Minibinder design against an Agromyces PPOX class F420-dependent oxidoreductase

This site on the Agromyces PPOX class F420-dependent oxidoreductase mixes aromatic and aliphatic side chains with charged ones, across strands, helices and loops. A binder has to cover the greasy surface without stranding the polar groups beside it.

Target sequence: MADELSRIGAETYMLLTTFRKDGTPVSTPVWVADADGELLVWTERKTGKVKRIRRDGRVTIAPCSFRGKPRGAPVDAHARLLTDEGIGRTQAAIERKYGWLGRVLTRGAARLNGPESVIGIAITR

Starting minibinder, 67 residues: VNDEEEEERDERVLKLLLRLIKNIKELGRAVRSSRFDRREKRILARILRDVIELLEELYFFYIQSRD

Backbone model:
């Protein structure tokens, strides 16, 4: 039986739910890769999900469609922002999973907005 | 004002992407019922599937970047 983290990490899109200071949930679909017992999420540093995780690492995750429609019950998890080594590890894992299109979109975003505009998120239970 | 213009632009982009996906799926149905031979239908189906995948990834990337 695959554990819940591995099952969700195998999906194309994961719905990442983070919380505002008042507890209001905000859900965003993200790319995700399974790496050694945790999930790695690639995103832009200047986004609301990163600001919310910086304050509070409590999150939920679920598989979802490309539009962000969840496919099942959310799973409670913890998110932490990664350092420079973790950002590189995340980029490599995402490129491995999503192929040439993942490479174009992620590297394109970094080229347009600068290398410091990218961040990785590690998700554990 | 400028925020309102950006939201309207975002909505138009997202609606366009969904409309393109719908239209490509309709084209796929037309190809299946066409007079193309089996090999031609297989090639066209593969191309249309790839276009749908690209459009879905663009939609996803657009909405994940907004937050």
């Amino acid at each position: 039986m695959a554990d819940e983290l591995s099952r969700i990490g195998a999906e194309t899109y994961m719905l990442l739910t983070t919380f505002r200071k008042d507890g209001t949930p905000v859900s965003t679909p993200v790319w995700v890769a399974d790496a050694d017992g945790e999930l790695l999420v690639w995103t832009e540093r200047k986004t609301g999900k990163v600001k919310r995780i910086r304050r509070d690492g409590r999150v939920t995750i679920a598989p979802c469609s490309f539009r962000g429609k969840p496919r099942g019950a959310p799973v409670d998890a913890h998110a932490r922002l990664l350092t420079d080594e973790g950002i590189g590890r995340t980029q490599a894992a995402i490129e491995r999973k999503y192929g040439w299109l993942g490479r174009v979109l992620t590297r394109g975003a970094a080229r347009l907005n600068g290398p410091e505009s990218v961040i990785g998120i590690a998700i554990t239970r | 004002v400028n925020d309102e213009e950006e939201e309207e632009r975002d909505e138009r982009v997202l609606k366009l992407l969904l409309r393109l996906i719908k239209n490509i799926k309709e084209l796929g149905r037309a190809v299946r019922s066409s007079r193309f031979d089996r090999r031609e239908k297989r090639i066209l189906a593969r191309i249309l599937r790839d276009v749908i995948e690209l459009l879905e990834e663009l939609y996803f990337f657009y909405i994940q970047s907004r937050d």

The binder presented mainly its second helix, with help from its first helix and its last residue. Each design was made from the best one so far, called the reference, and compared with it. All structures and binding changes here were computed, and none was measured.

1. With A45L/E57M/D67T, the complex was predicted to form far less readily. Binder position 45, in helix 2, had no steady target contact before or after. M57 still touched target L101 but lacked the glutamate's hydrogen bonds to Y13 and W31. At the binder's tip, T67 kept a hydrogen bond to target T28 but gave up the salt bridge with R52. The loss could not be assigned to any one substitution.

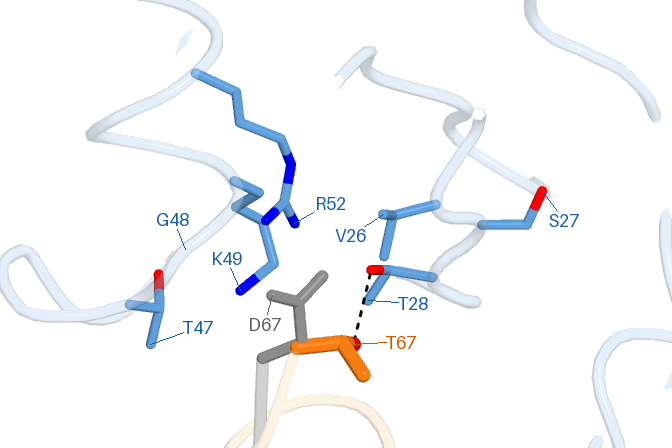
D67T near target T28, K49 and R52, with the old side chain in gray, the new one in orange and target residues in blue. Only one of the repeated predictions is pictured each time, with dashes for its possible hydrogen bonds; some don't hold up in repeat predictions, and the text doesn't count them.

2. R19P against the reference: a large advantage to the reference in predicted binding. Binder R19, in helix 1, had no steady target contact, yet the variant could not be placed reliably. Proline lacks a backbone NH and probably disrupted the helix that carried binder L18 and I21 to the target.

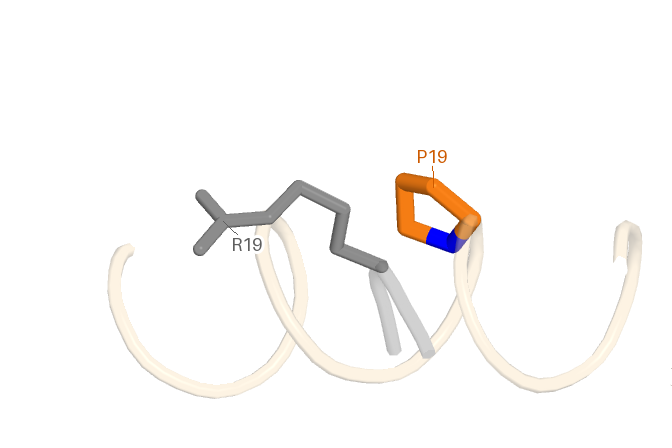
R19P, with no target residue close enough to be drawn.

3. With S65R introduced, predicted affinity fell. Binder S65, late in helix 2, had hydrogen-bonded to target E44, and arginine lay against the same residue and formed a salt bridge. The contacts did not explain the decline, though a small side chain may fit this spot more easily.

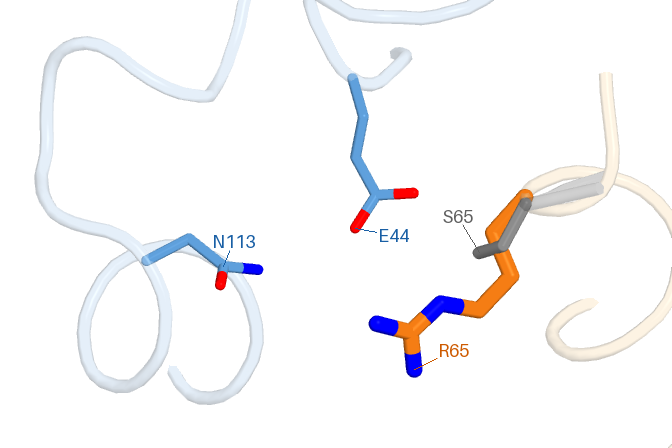
S65R beside target E44 and N113.

4. Once D67Y was made, modelled recognition of the target deteriorated sharply, and no dependable pose emerged. The terminal aspartate had paired with target R52 and hydrogen-bonded to T28, while its backbone engaged T47, G48 and K49. An aromatic ring may have been too bulky for this polar corner.

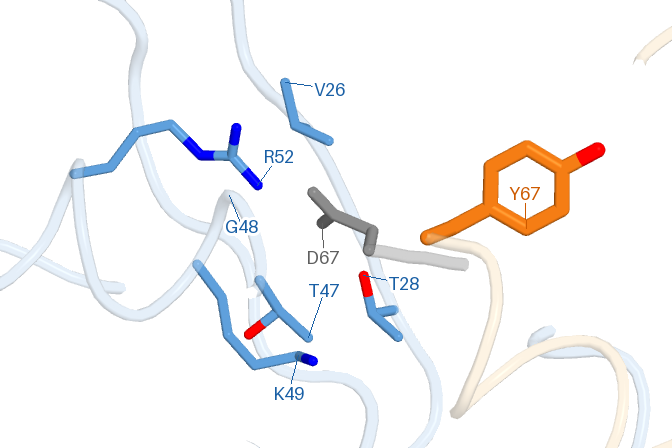
D67Y among target T28, T47, G48, K49 and R52.

5. Q64K, in helix 2, strongly disfavored predicted binding and left the binder's position uncertain. The glutamine had hydrogen-bonded to target T43 and E44, and through its backbone to K49. Lysine cannot both donate and accept as an amide does, and it would have brought positive charge close to target K49, either of which could account for the loss.

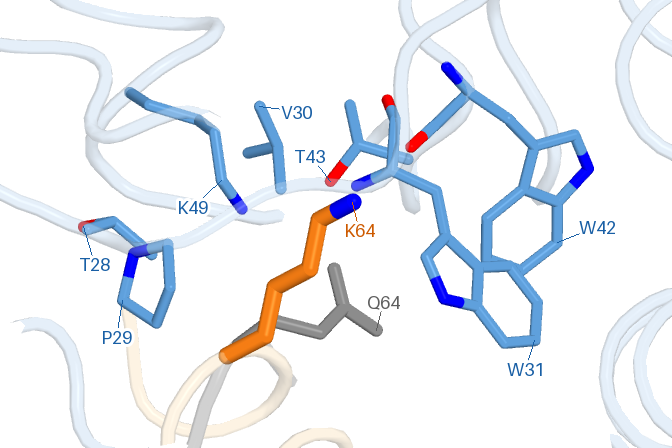
Q64K laid onto the earlier design's pose, near target W31, W42, T43 and K49.

6. When the binder underwent E56V, its complex was predicted to form much less readily, with no well-defined arrangement. Binder E56 had rested against the ring of target F66. Valine is more hydrophobic, but it is short, β-branched and less comfortable in a helix, so it may have been unable to reproduce that contact.

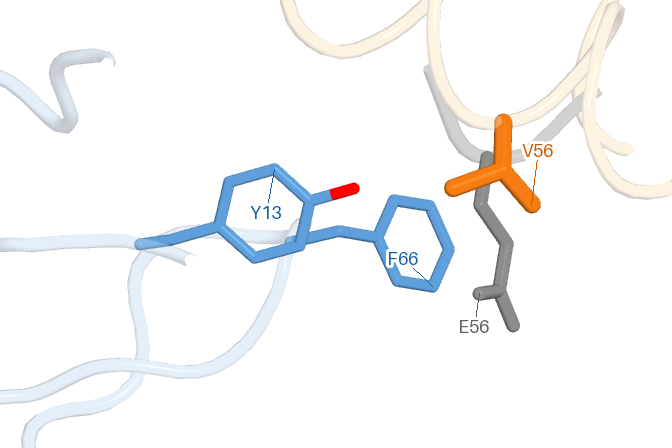
E56V beside target Y13 and F66.

7. Between Y59K and the reference, predicted binding heavily favored the reference. The helix 2 tyrosine had lain against target loop residues F66 and R67, and the lysine variant found no convincing pose. The likely costs were the missing ring and a positive charge next to the target's arginine.

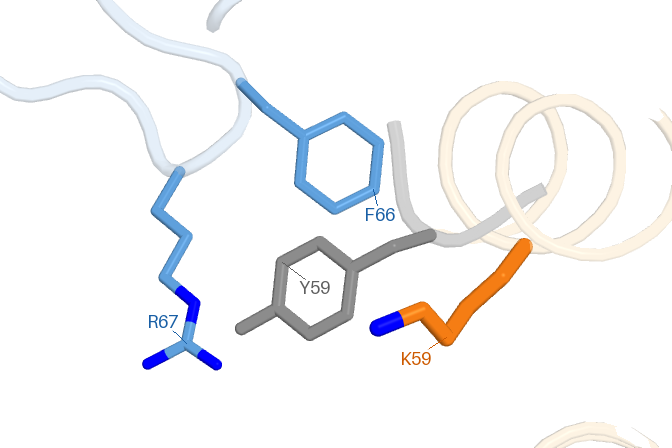
Y59K next to target F66 and R67.

8. With E57V/F60Y/I63F introduced, predicted affinity fell steeply, and the complex could not be modelled with confidence. Binder E57 had hydrogen-bonded to target Y13 and W31, F60 had covered Y13, P29, V30 and W31, and I63 had touched P29 and R67. Crowding from the two enlarged side chains was plausible, but their effects could not be separated from that of V57.

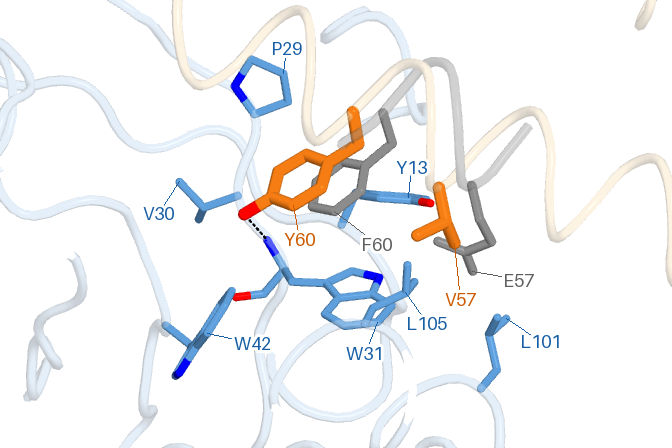
F60Y and E57V near target Y13, P29, V30 and W31.

9. After F60V, predicted recognition of the target improved, and this design became the reference. Valine kept the phenylalanine's contacts with target Y13, P29, V30 and W31 and added F66. Binder E57 now hydrogen-bonded to Y13 and W31 through its backbone instead of its side chain. Binder L54 reached target W100, while I63 lost target R67. The smaller residue seems to have let helix 2 settle more snugly against the target's strands.

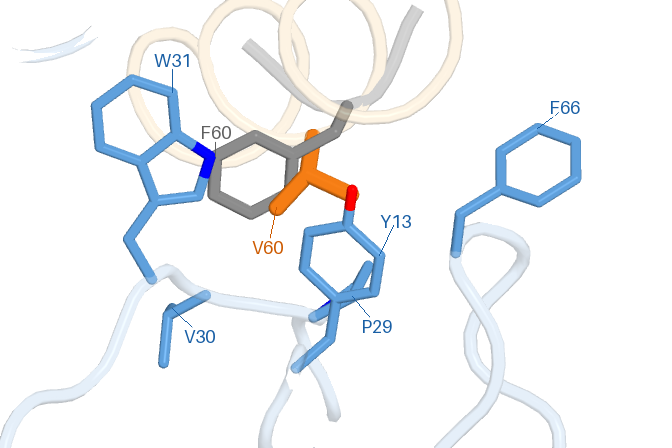
F60V against target Y13, P29, V30, W31 and F66.

10. L54F, in helix 2, had an essentially neutral influence on predicted binding and was not kept. Both side chains touched target W100 and L101, so the ring apparently offered nothing that leucine did not already supply.

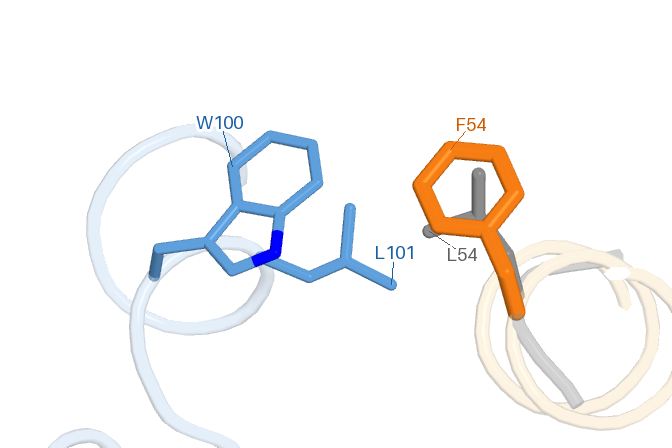
L54F beside target W100 and L101.

11. With E57M, the complex was predicted to form about as readily, and the reference stayed. The backbone hydrogen bonds to target Y13 and W31 survived, and the side chain went from touching Y13 and Y98 to touching Y13, W31 and L101. With the backbone supplying those bonds, the carboxylate appeared dispensable.

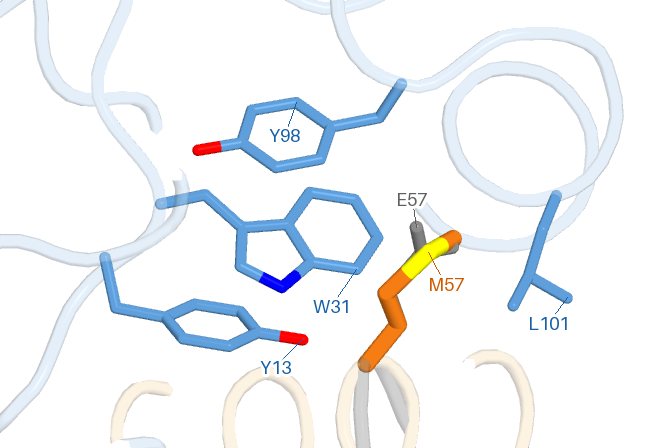
E57M among target Y13, W31, Y98 and L101.

12. L18S against the reference was roughly a tie in predicted binding, and leucine was retained. It had nestled against target F66 and R67 from helix 1, whereas serine hydrogen-bonded to R67. Binder Y59 also lost its contact with that arginine. The new polar bond may have offset the lost packing.

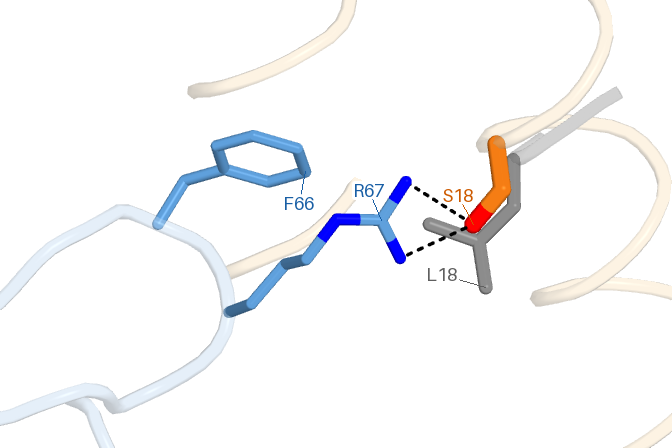
L18S near target F66 and R67.

13. With F61Y/Q64E/D67K introduced, predicted affinity dropped greatly, and no trustworthy pose remained. Binder F61 had sat against target W31, W42 and L105, Q64 had hydrogen-bonded to the backbone of W31 and W42, and D67 had paired with R52. Glutamate lacks the amide's donor, and lysine would have faced target K49 and R52 with like charge. Either might have hurt, but no substitution was isolated.

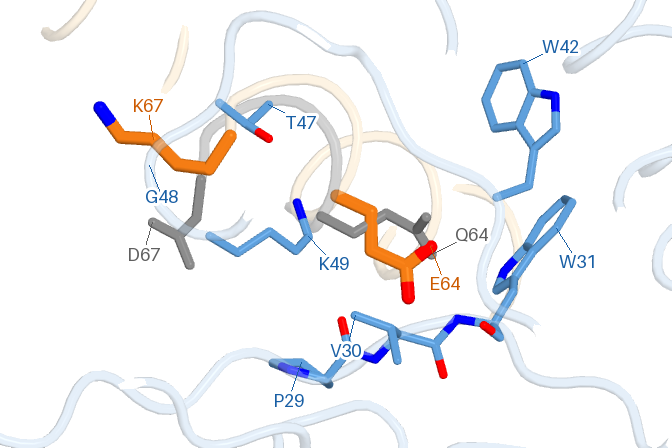
Q64E and D67K laid onto the earlier design's pose, near target W31, W42, G48 and K49.

14. When L18F/F61Y/S65V was made, modelled recognition deteriorated. Binder F18 kept target F66 and R67, and Y61 kept W31, W42 and L105. V65 pressed on target W42 and E44, where serine had only grazed E44 and T47. Hydrogen bonds rearranged: binder Q64 lost one to the target W42 backbone but gained one to T43, and binder D67 lost its bond to T28. The contacts singled out no cause.

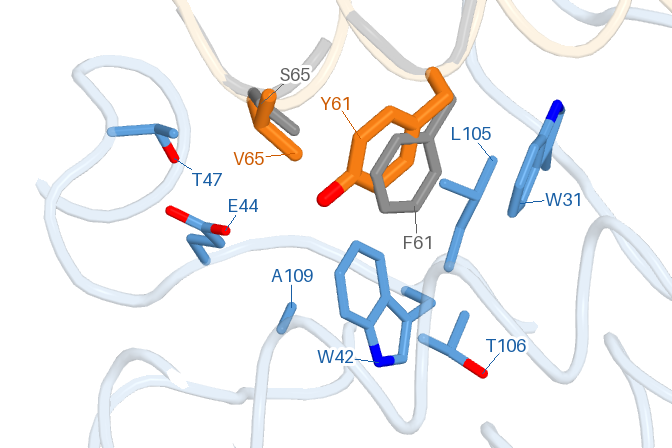
F61Y and S65V near target W31, W42, E44 and L105.

15. I21V, in helix 1, was about neutral for predicted binding and was not carried forward. Isoleucine had leaned on target F66, which valine only brushed, while binder F61 gained target T106 and Y59 lost target R67. Close packing at position 21 seemed to contribute little.

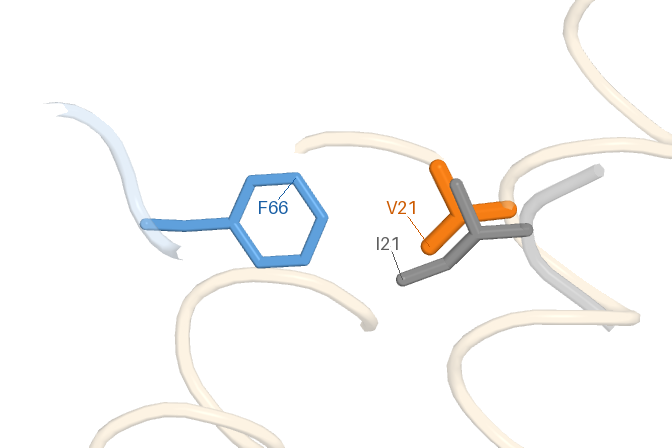
I21V beside target F66.

16. When the binder underwent E56Q, the complex was expected to form about as readily, so the reference was unchanged. Glutamine rested on target F66 as glutamate had. Together with E56V, this suggested that side-chain length and shape mattered more here than charge.

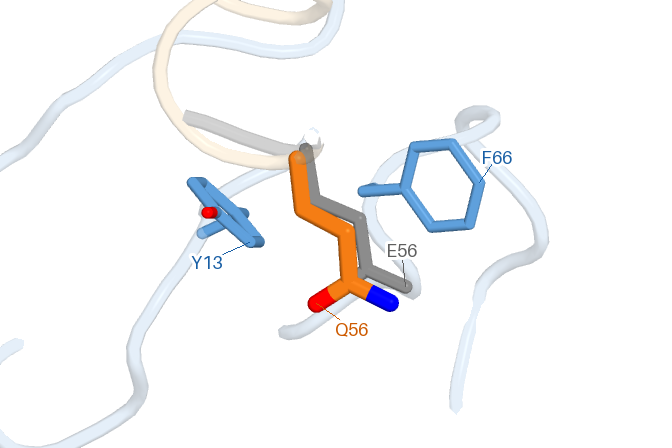
E56Q near target Y13 and F66.

17. F61R versus the reference gave the reference a wide advantage in predicted binding. Arginine still touched target W31, W42 and L105 and added a salt bridge with E44, while binder L54 lost target W100. The ion pair probably could not repay the cost of replacing a ring with a charge in this hydrophobic patch.

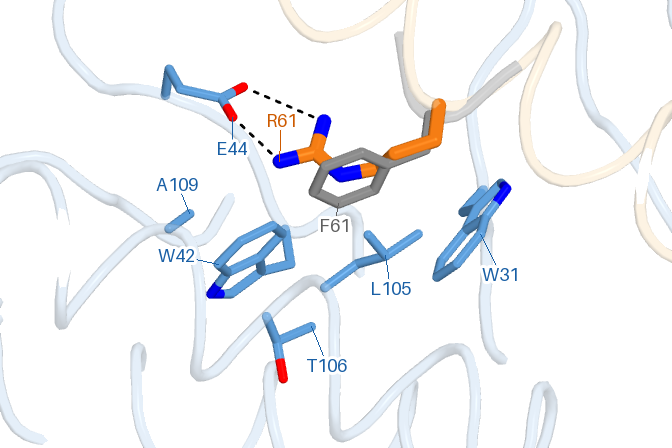
F61R among target W31, W42, E44 and L105.

18. With Q64I introduced, predicted affinity fell. Isoleucine packed against target V30, W31, W42 and T43 and kept the backbone bond to K49, but could not make glutamine's hydrogen bonds to the W31 and W42 backbone. Binder E57 also lost its bond to target W31. As with Q64K, the result suggested that the amide was hard to replace.

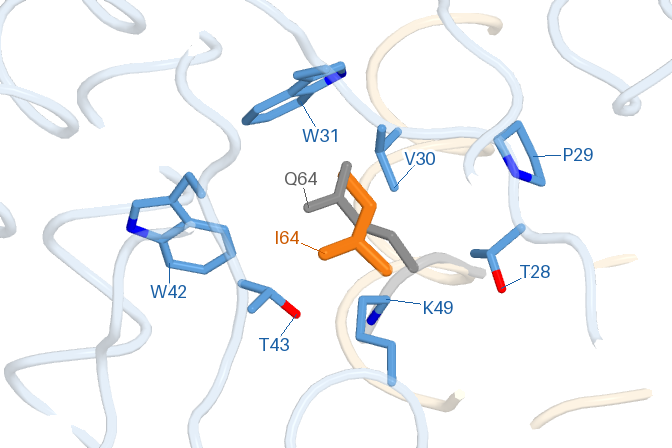
Q64I near target V30, W31, W42 and T43.

19. After I52V/E57M/D67T, predicted recognition improved, and this design became the reference. Binder position 52, in helix 2, had no steady target contact either way. M57 kept the backbone bonds to target Y13 and W31 and packed against both, as well as Y98 and L101. T67 retained only a backbone-to-backbone bond with target K49, giving up the R52 salt bridge. Binder F61 gained target T106, and Q64 gained contacts with W31 and T43. E57M alone had tied, and no single substitution could be credited. E57M/D67T had also appeared in design 1, with A45L and the original F60, so its effect may depend on context.

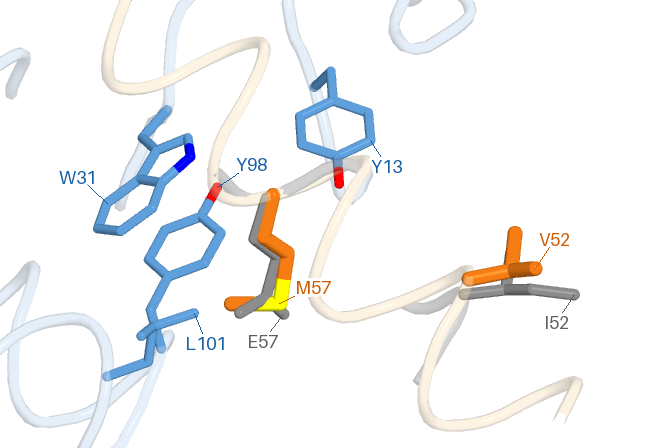
E57M and I52V, with target Y13, W31, Y98 and L101.

Design 19 was the best overall. It carried I52V/E57M/F60V/D67T, had a confidently modelled interface and was predicted to bind better than the starting design.

Final sequence: VNDEEEEERDERVLKLLLRLIKNIKELGRAVRSSRFDRREKRILARILRDVVELLEMLYVFYIQSRT

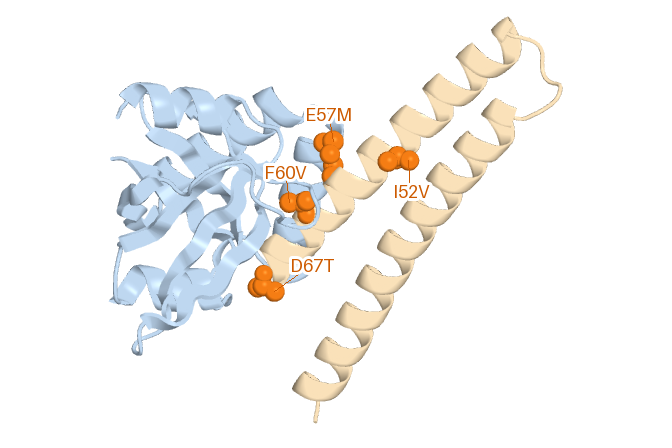
The final complex, with the target in pale blue, the binder in pale orange and the side chains that differ from the start as orange spheres.

The predictions favored an interface carried by binder helix 2. Position 60 did best with a compact hydrophobic residue over target Y13, P29, V30 and W31, and position 61 with phenylalanine against W31, W42 and L105. Position 64 favored glutamine, whose amide bonded to the target backbone. Target F66 was best met by tyrosine at binder position 59 and glutamate or glutamine at 56. With V60 present, position 57 accepted glutamate or methionine, and positions 18, 21 and 54 also allowed some variation.

The predictions disfavored proline within helix 1, valine at binder position 56, positive charge at 59, 61, 64 or 65, isoleucine at 64 and a large ring at 67, where aspartate or, in the final combination, threonine served. New salt bridges to target E44 brought no predicted gain.